# Nanobody design against a DUF2188 domain-containing protein

The target was a DUF2188 domain-containing protein from a Candidatus Competibacteraceae bacterium.

Target sequence: MKTFEQQYPNLTAWIRMYDGWIAIGRDEMSHSLVRVLSPGGLVWESRKTYKSIDDALADADRAVAAEVATY

Starting nanobody, numbered sequentially rather than by an antibody scheme: QVQLVETGGGLVQAGGSLRLSCVASGGTSNIFTVGWFRQAPGKERDFVAGIDWRNGGTYYQDSVKGRFTISRDNAKNTVYLQMNSLKPEDTAVYYCKANYRSDDDPSAVPIVWGRGTLVTVSS

This is the structural model for those sequences.
Amino acid sequence: MKTFEQQYPNLTAWIRMYDGWIAIGRDEMSHSLVRVLSPGGLVWESRKTYKSIDDALADADRAVAAEVATY
Amino acid sequence: QVQLVETGGGLVQAGGSLRLSCVASGGTSNIFTVGWFRQAPGKERDFVAGIDWRNGGTYYQDSVKGRFTISRDNAKNTVYLQMNSLKPEDTAVYYCKANYRSDDDPSAVPIVWGRGTLVTVSS
Repeated sequence: MKTFEQQYPNLTAWIRMYDGWIAIGRDEMSHSLVRVLSPGGLVWESRKTYKSIDDALADADRAVAAEVATY
Repeated sequence: QVQLVETGGGLVQAGGSLRLSCVASGGTSNIFTVGWFRQAPGKERDFVAGIDWRNGGTYYQDSVKGRFTISRDNAKNTVYLQMNSLKPEDTAVYYCKANYRSDDDPSAVPIVWGRGTLVTVSS
């Protein structure tokens, strides 16, 4: 059994270390399945069709890794 | 591809003001967010202020709230950082960053940084 933290370590760091958060599911302003956000605004949003939410979270995890690597 | 160029850095006395500019070009309709970061020697780049391209919402690091103002001029594709009441601890290289979407690759994570502009605040 894997925890969220084990499966998505970069999303975990995003939330715990970078004051970030993740939105899952559509909202009033967006139809993307997953969005990665910071206090400064949207960092990344999913644009693919996914067979599972886990696949979308994996892409979000990769997107955070790319973002933080540039800091 | 989006490109960013910062201007406006320099030497200023504590209590003074500077205005930084970040001019965006290339694919600017794809921008999600533009932010200002700063990097003191030996540290990572730290968030200063950001502006959400979709709704115009602005955000600030706690240490700069009330002193710094981020704004944009859509006609010039320019983001400004007005820095007032500057303190020596504001001394850093200031970078503009954009997060945007690629029209060509929906899995891409395009991130662009400017070259940076040095702000030195003397006592």

All structures and binding outcomes here were computed, with no experimental measurements behind them.

## 1. F32Y

With F32Y in the binder's CDR1, the predicted complex appeared more stable than that of the starting design. Tyrosine kept the phenylalanine's packing against target L42 and E45 and added a hydrogen bond to E45. That bond may have outweighed the loss of contacts from binder Y59 to target G40 and from binder N99 to target V43. This mutant became the current lead.

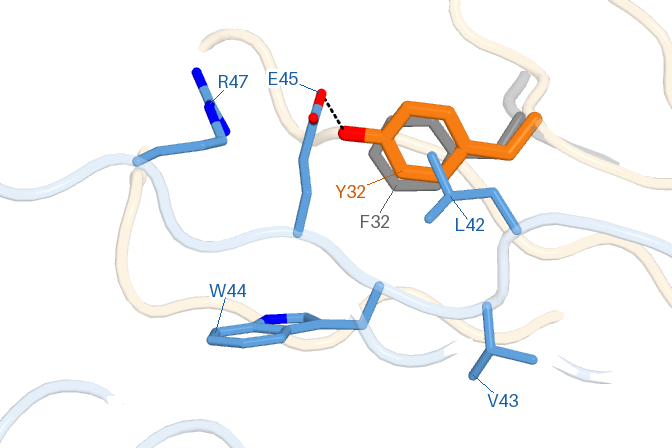
F32Y, with the old side chain in gray, the new one in orange and target L42, V43, W44, E45 and R47 in blue. Dashes in these pictures mark polar contacts in a single prediction; the description keeps to bonds found in a majority of the models.

## 2. R101W

According to the model, R101W in CDR3 likely enhanced binding. The arginine had rested against target R47, placing two positive charges together, and tryptophan kept that packing while presumably relieving the repulsion. Elsewhere, binder Y59 and N99 recovered their lost contacts and Y32 gained a hydrogen bond to target R47, while binder F37 and S102 lost contacts. The substitution was carried forward.

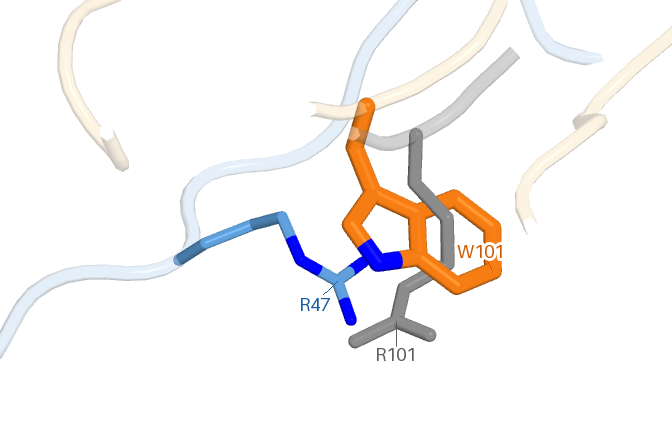
R101W beside target R47.

## 3. P106D

The predicted grip of the P106D mutant on the target loosened sharply. Proline and aspartate at this CDR3 position both lay against target R47 and K48, so the contacts did not explain the drop. The current lead kept its proline.

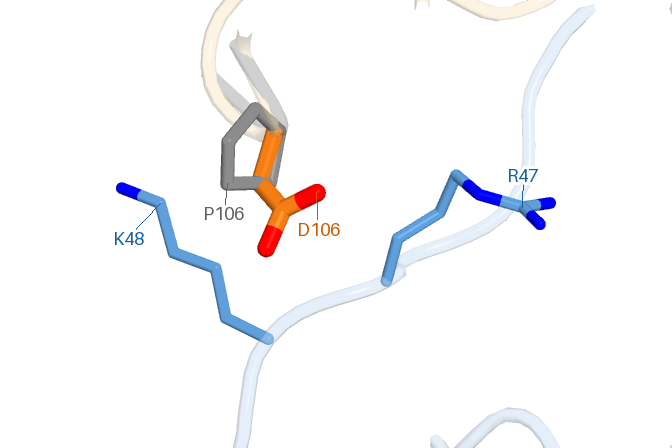
P106D with target R47 and K48.

## 4. P106D and P110L

Our model suggested that P106D and P110L together enhanced recognition of the target. Binder D106 now made a backbone hydrogen bond to target R47 and still touched K48. Packing against target W44 and E45 passed from binder Y32 to W101, and Y32 traded its hydrogen bond to target R47 for one to the V43 backbone.

Since P106D alone had fared badly, P110L made the difference on that background, although neither residue at binder position 110 steadily touched the target. Removing a second rigid proline may have let CDR3 settle differently. P110L was not tried alone, and both substitutions entered the current lead.

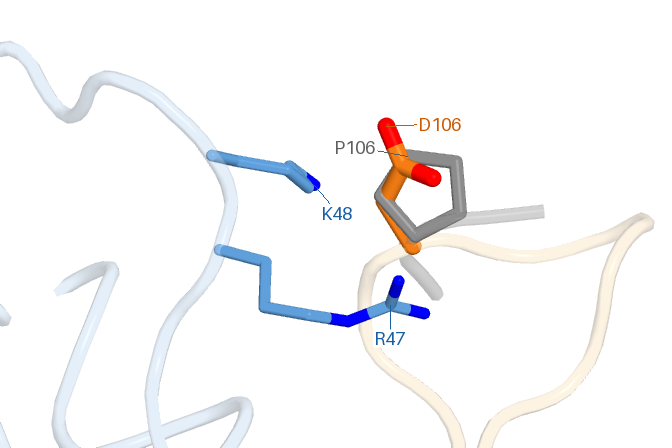
P106D in the double mutant, with target R47 and K48.

## 5. S107R

With S107R in CDR3, the binder was predicted to grip the target worse. Serine had made a backbone hydrogen bond to target W44 and touched D59. Arginine packed against target K48 and D59 but lost that bond and brought its positive charge near K48 and R62, a plausible source of repulsion. Binder D106 also lost its bond to target R47, and the mutant was dropped.

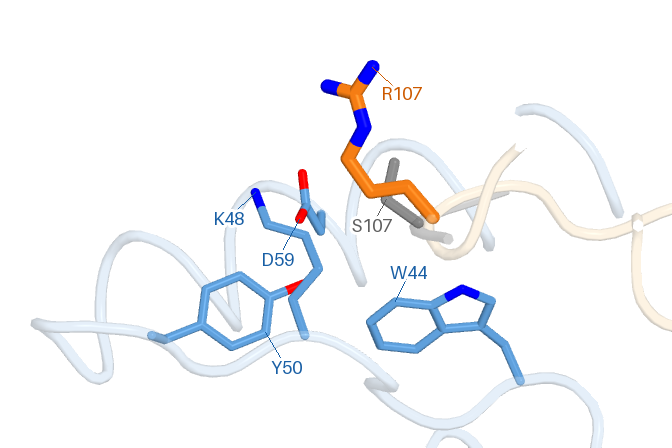
S107R among target W44, K48, Y50 and D59.

## 6. Y32F

Carrying Y32F, the binder showed improved predicted binding relative to the current lead. The restored phenylalanine packed against target L42 and V43 as tyrosine had, without the hydrogen bond to the V43 backbone. The contacts gave no clear reason for the gain. The hydroxyl's value probably depended on its surroundings, since the bond to target E45 seen in the first mutant was no longer present after the CDR3 changes. The reversion was kept.

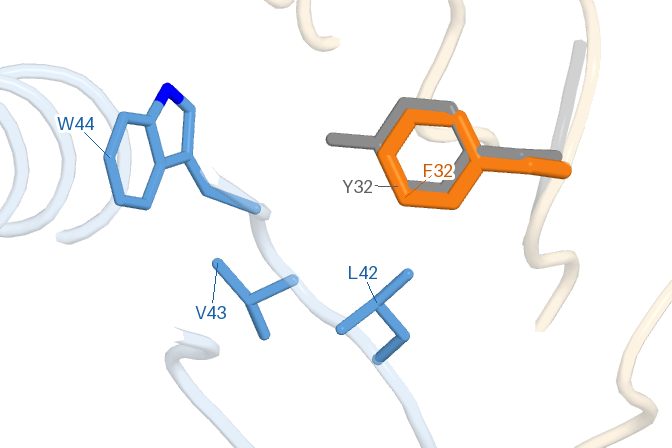
Y32F next to target L42, V43 and W44.

## 7. W101D

With W101D, the modelled complex appeared far less stable than that of the current lead. Aspartate formed a salt bridge with target R47 but gave up the tryptophan's packing against E45 and R47. Binder D106 also lost its bond to target R47, and binder R54 now lay near that like charge. A broad ring seemed to suit this mixed-charge patch better than a small acid, and W101 stayed.

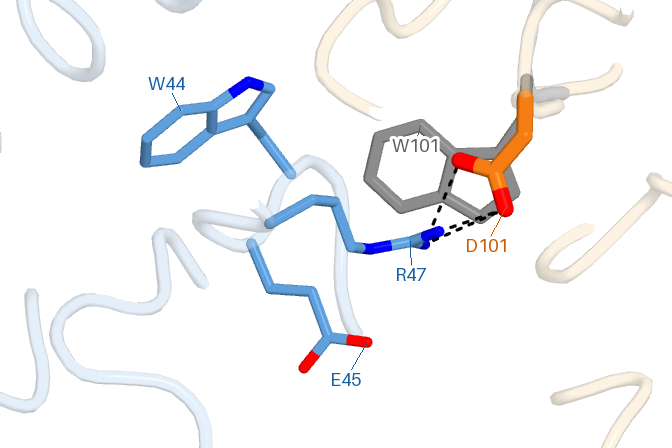
W101D with target W44, E45 and R47.

## 8. F32A

The model indicated that F32A likely diminished binding severely. Phenylalanine had covered target L42 and V43, and with alanine the binder could not be placed reliably. A methyl group was probably too small to cover this hydrophobic stretch of strand. The current lead was unchanged.

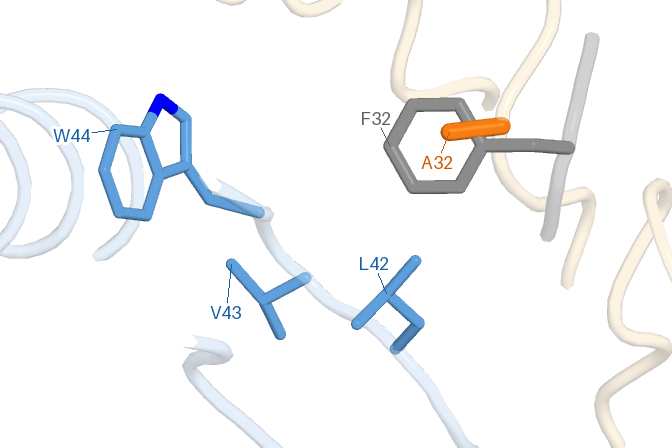
F32A with target L42, V43 and W44.

## 9. I111M

The computed grip of the I111M mutant loosened. Isoleucine, late in CDR3, had packed against E67 and T70 on a target helix, and methionine reached A66 as well. The wider contact did not account for the decline, though a flexible chain may have cost more to hold in place than a branched one. Isoleucine was retained.

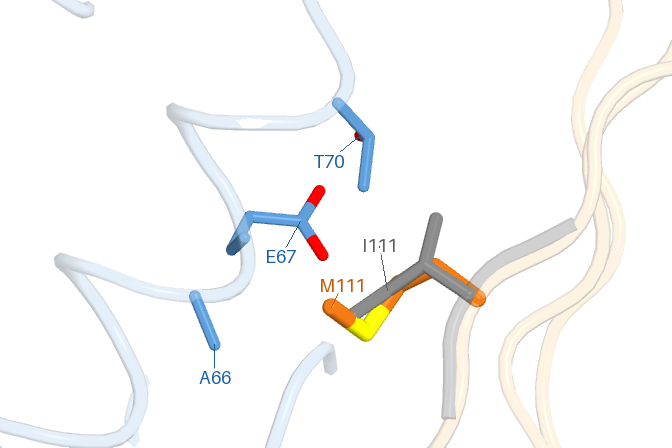
I111M against target A66, E67 and T70.

## 10. K97R

Our model suggested that K97R, at the base of CDR3, greatly hindered recognition. Arginine preserved the salt bridge with target E67 and added a hydrogen bond to T70. However, binder framework residue W113 lost its own bond to target T70 and its packing against Y71, suggesting that the bulkier guanidinium group disturbed a useful neighbour. Lysine stayed.

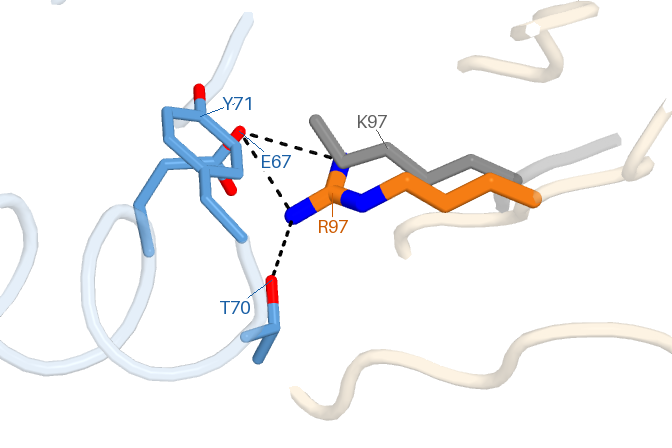
K97R near target E67, T70 and Y71.

## 11. S107N

With S107N, the binder was expected to grip the target about as well as before. Asparagine kept the contact that serine now made with target K48 and added hydrogen bonds to W44, Y50, D59 and the R47 backbone. These may only have repaid the cost of stripping water from the polar groups. The current lead kept serine.

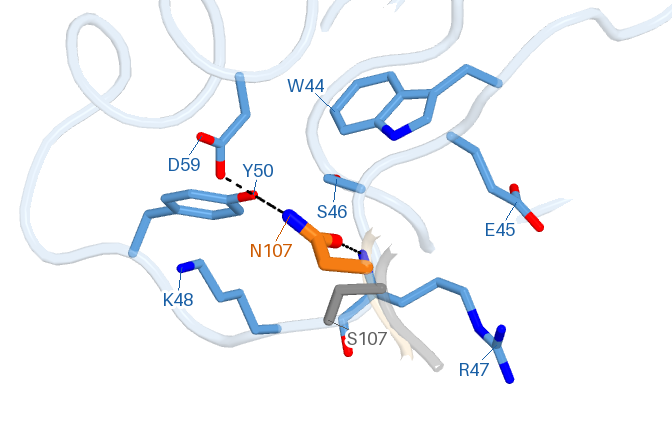
S107N with target residues including W44, R47, K48, Y50 and D59.

## 12. N99F

Carrying N99F in CDR3, the binder was heavily impaired in predicted binding. Asparagine had linked the target's strand and helix through hydrogen bonds to the V43 backbone and to E67. The larger phenylalanine side chain could offer neither, which may be why no dependable binding arrangement emerged. The mutant was discarded.

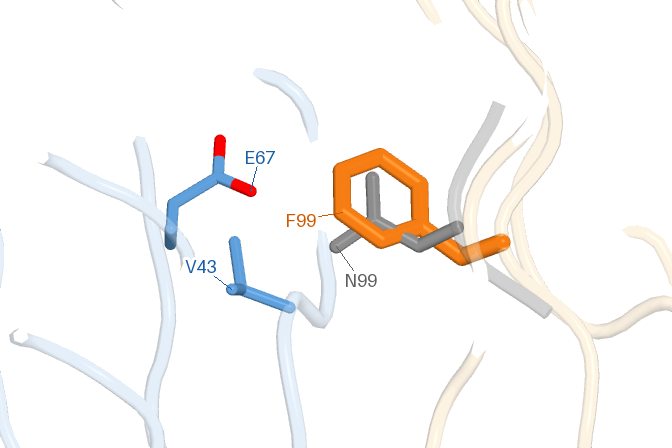
N99F with target V43 and E67.

## 13. T33R

With T33R in CDR1, the computed complex appeared much less stable than that of the current lead. Threonine's hydrogen bond to the target L42 backbone gave way to bonds with S38 and the G40 backbone. Binder N99 and D106 also lost their bonds to target V43 and R47, respectively, so the long side chain may have shifted the binder along the strand. Threonine was kept.

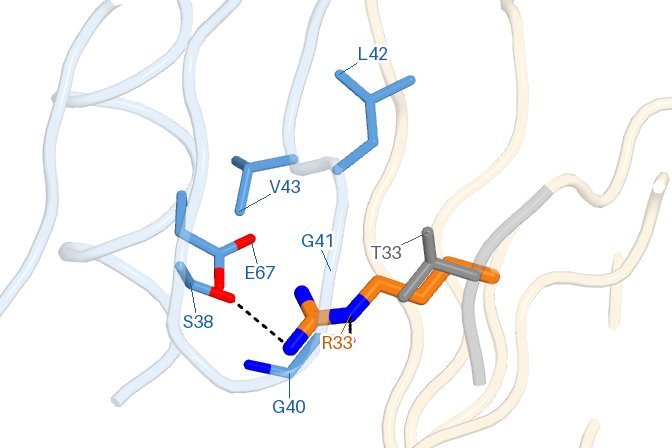
T33R with target residues including S38, G40, L42 and V43.

## 14. F32K

By the model's account, F32K likely weakened binding a great deal, and the binder's position became uncertain. A flexible, charged lysine was presumably a poor replacement for a ring lying on target L42 and V43. As with alanine, the result pointed to a need for an aromatic residue, and F32 remained.

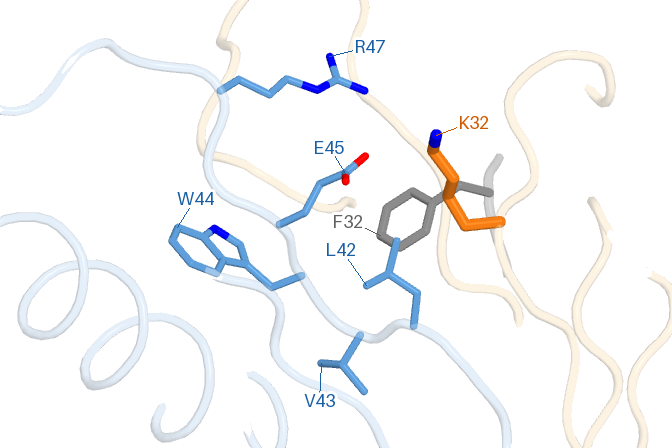
F32K with target L42, V43, W44, E45 and R47.

## 15. G50R

The predicted grip of the G50R mutant loosened drastically, with no trustworthy placement on the target. This CDR2 glycine had only grazed target G40, but there was probably no room for an arginine between the binder and that loop. The substitution was not adopted.

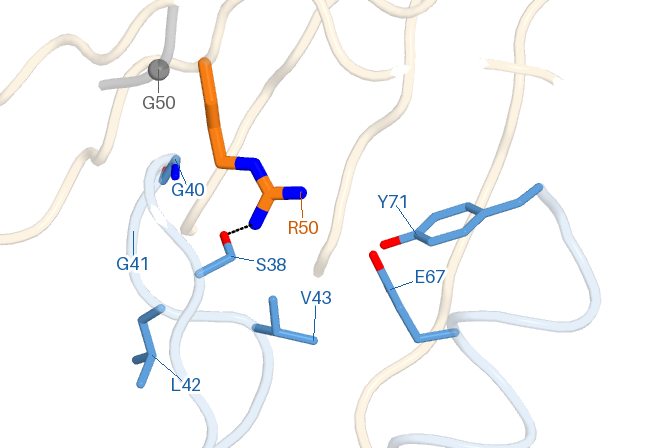
G50R with target residues including S38, G40, G41 and L42.

## 16. T33D

Our model suggested that T33D strongly hindered recognition, and it gave no reliable complex. Threonine had hydrogen-bonded to the target L42 backbone. With both aspartate and arginine faring badly, the site seemed to prefer a small, neutral polar side chain, and the current lead stood.

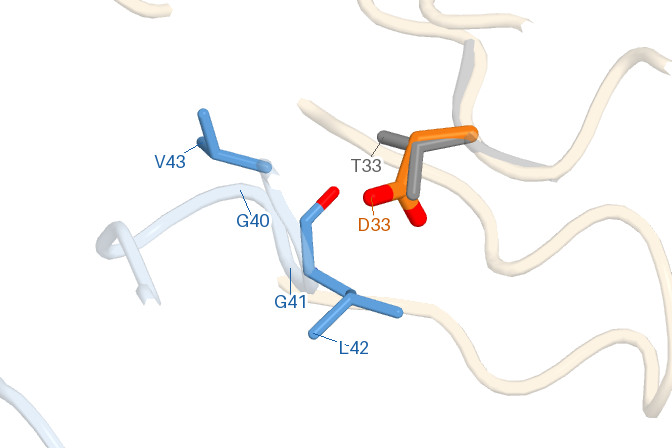
T33D laid onto the earlier design's pose, with target G40, G41, L42 and V43.

## 17. G50N

With G50N, the modelled binder gripped the target worse. Asparagine packed against target G40 and bonded to its backbone, but binder Y59 lost contact with target P39, and binder D106 lost its bond to target R47. Even a modest side chain apparently crowded the target loop, though less than arginine. Glycine was retained.

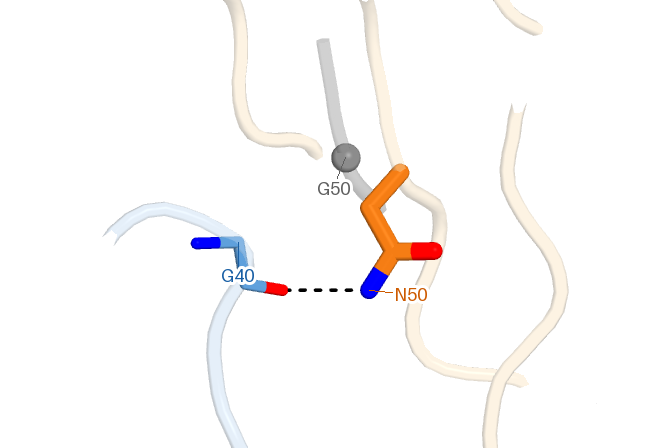
G50N beside target G40.

## 18. N99D

Carrying N99D, the binder was greatly impaired in computed binding and could not be positioned with confidence. Aspartate resembled asparagine in size, but it lacked the amide's hydrogen-bond donor and would have put a negative charge beside target E67. Shape alone therefore seemed insufficient, and N99 stayed.

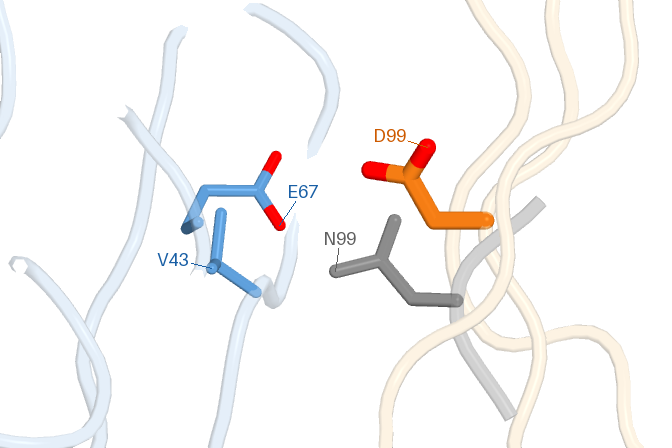
N99D with target V43 and E67.

## 19. W101Q and S107Q

With W101Q and S107Q, the predicted complex appeared far less stable than that of the current lead, and its geometry was uncertain. Binder W101 had rested against target E45 and R47, and binder S107 against target K48. Losing the large ring was a plausible cause, given W101D, but neither substitution was tested alone. Neither was kept.

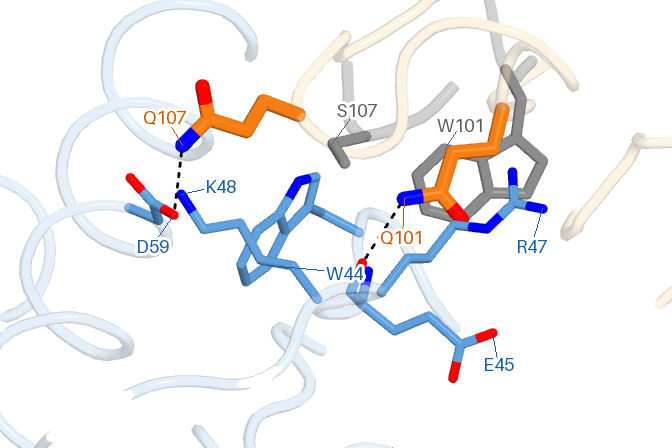
W101Q and S107Q with target W44, E45, R47, K48 and D59.

## Final design and what the target favored

The best design was mutant 6, which differed from the start by R101W, P106D and P110L. It had a confidently modelled interface and was predicted to bind far better than the starting nanobody.

Final sequence: QVQLVETGGGLVQAGGSLRLSCVASGGTSNIFTVGWFRQAPGKERDFVAGIDWRNGGTYYQDSVKGRFTISRDNAKNTVYLQMNSLKPEDTAVYYCKANYWSDDDDSAVLIVWGRGTLVTVSS

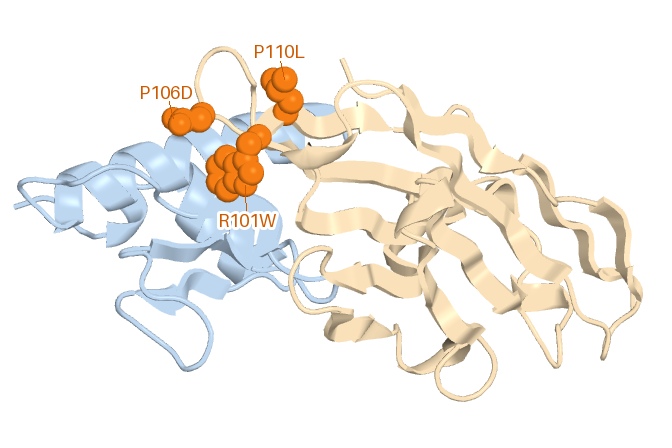
The final complex, with the target in pale blue, the binder in pale orange and the side chains that differ from the start as orange spheres.

Along the target's L42 to E45 strand, the predictions favored an aromatic ring at binder position 32, phenylalanine in the final context, and neutral hydrogen-bonding side chains at T33 and N99. Over target E45 and R47 they favored the broad ring of binder W101. At the target's E67 to Y71 segment, they preferred lysine at binder position 97 and isoleucine at 111, with the contacts of W113 left intact. Binder G50 was best left as glycine, where neighbouring F47 and Y59 met target P39 and G40. In CDR3, D106 was favored only alongside L110, and position 107 accepted serine or asparagine.

The predictions disfavored small or charged replacements for the rings at binder positions 32 and 101, charge at 33 or 99, added bulk at 50, 97 or 99, and arginine at 107. Extra contacts were not enough in themselves, particularly when they came at the expense of existing hydrogen bonds.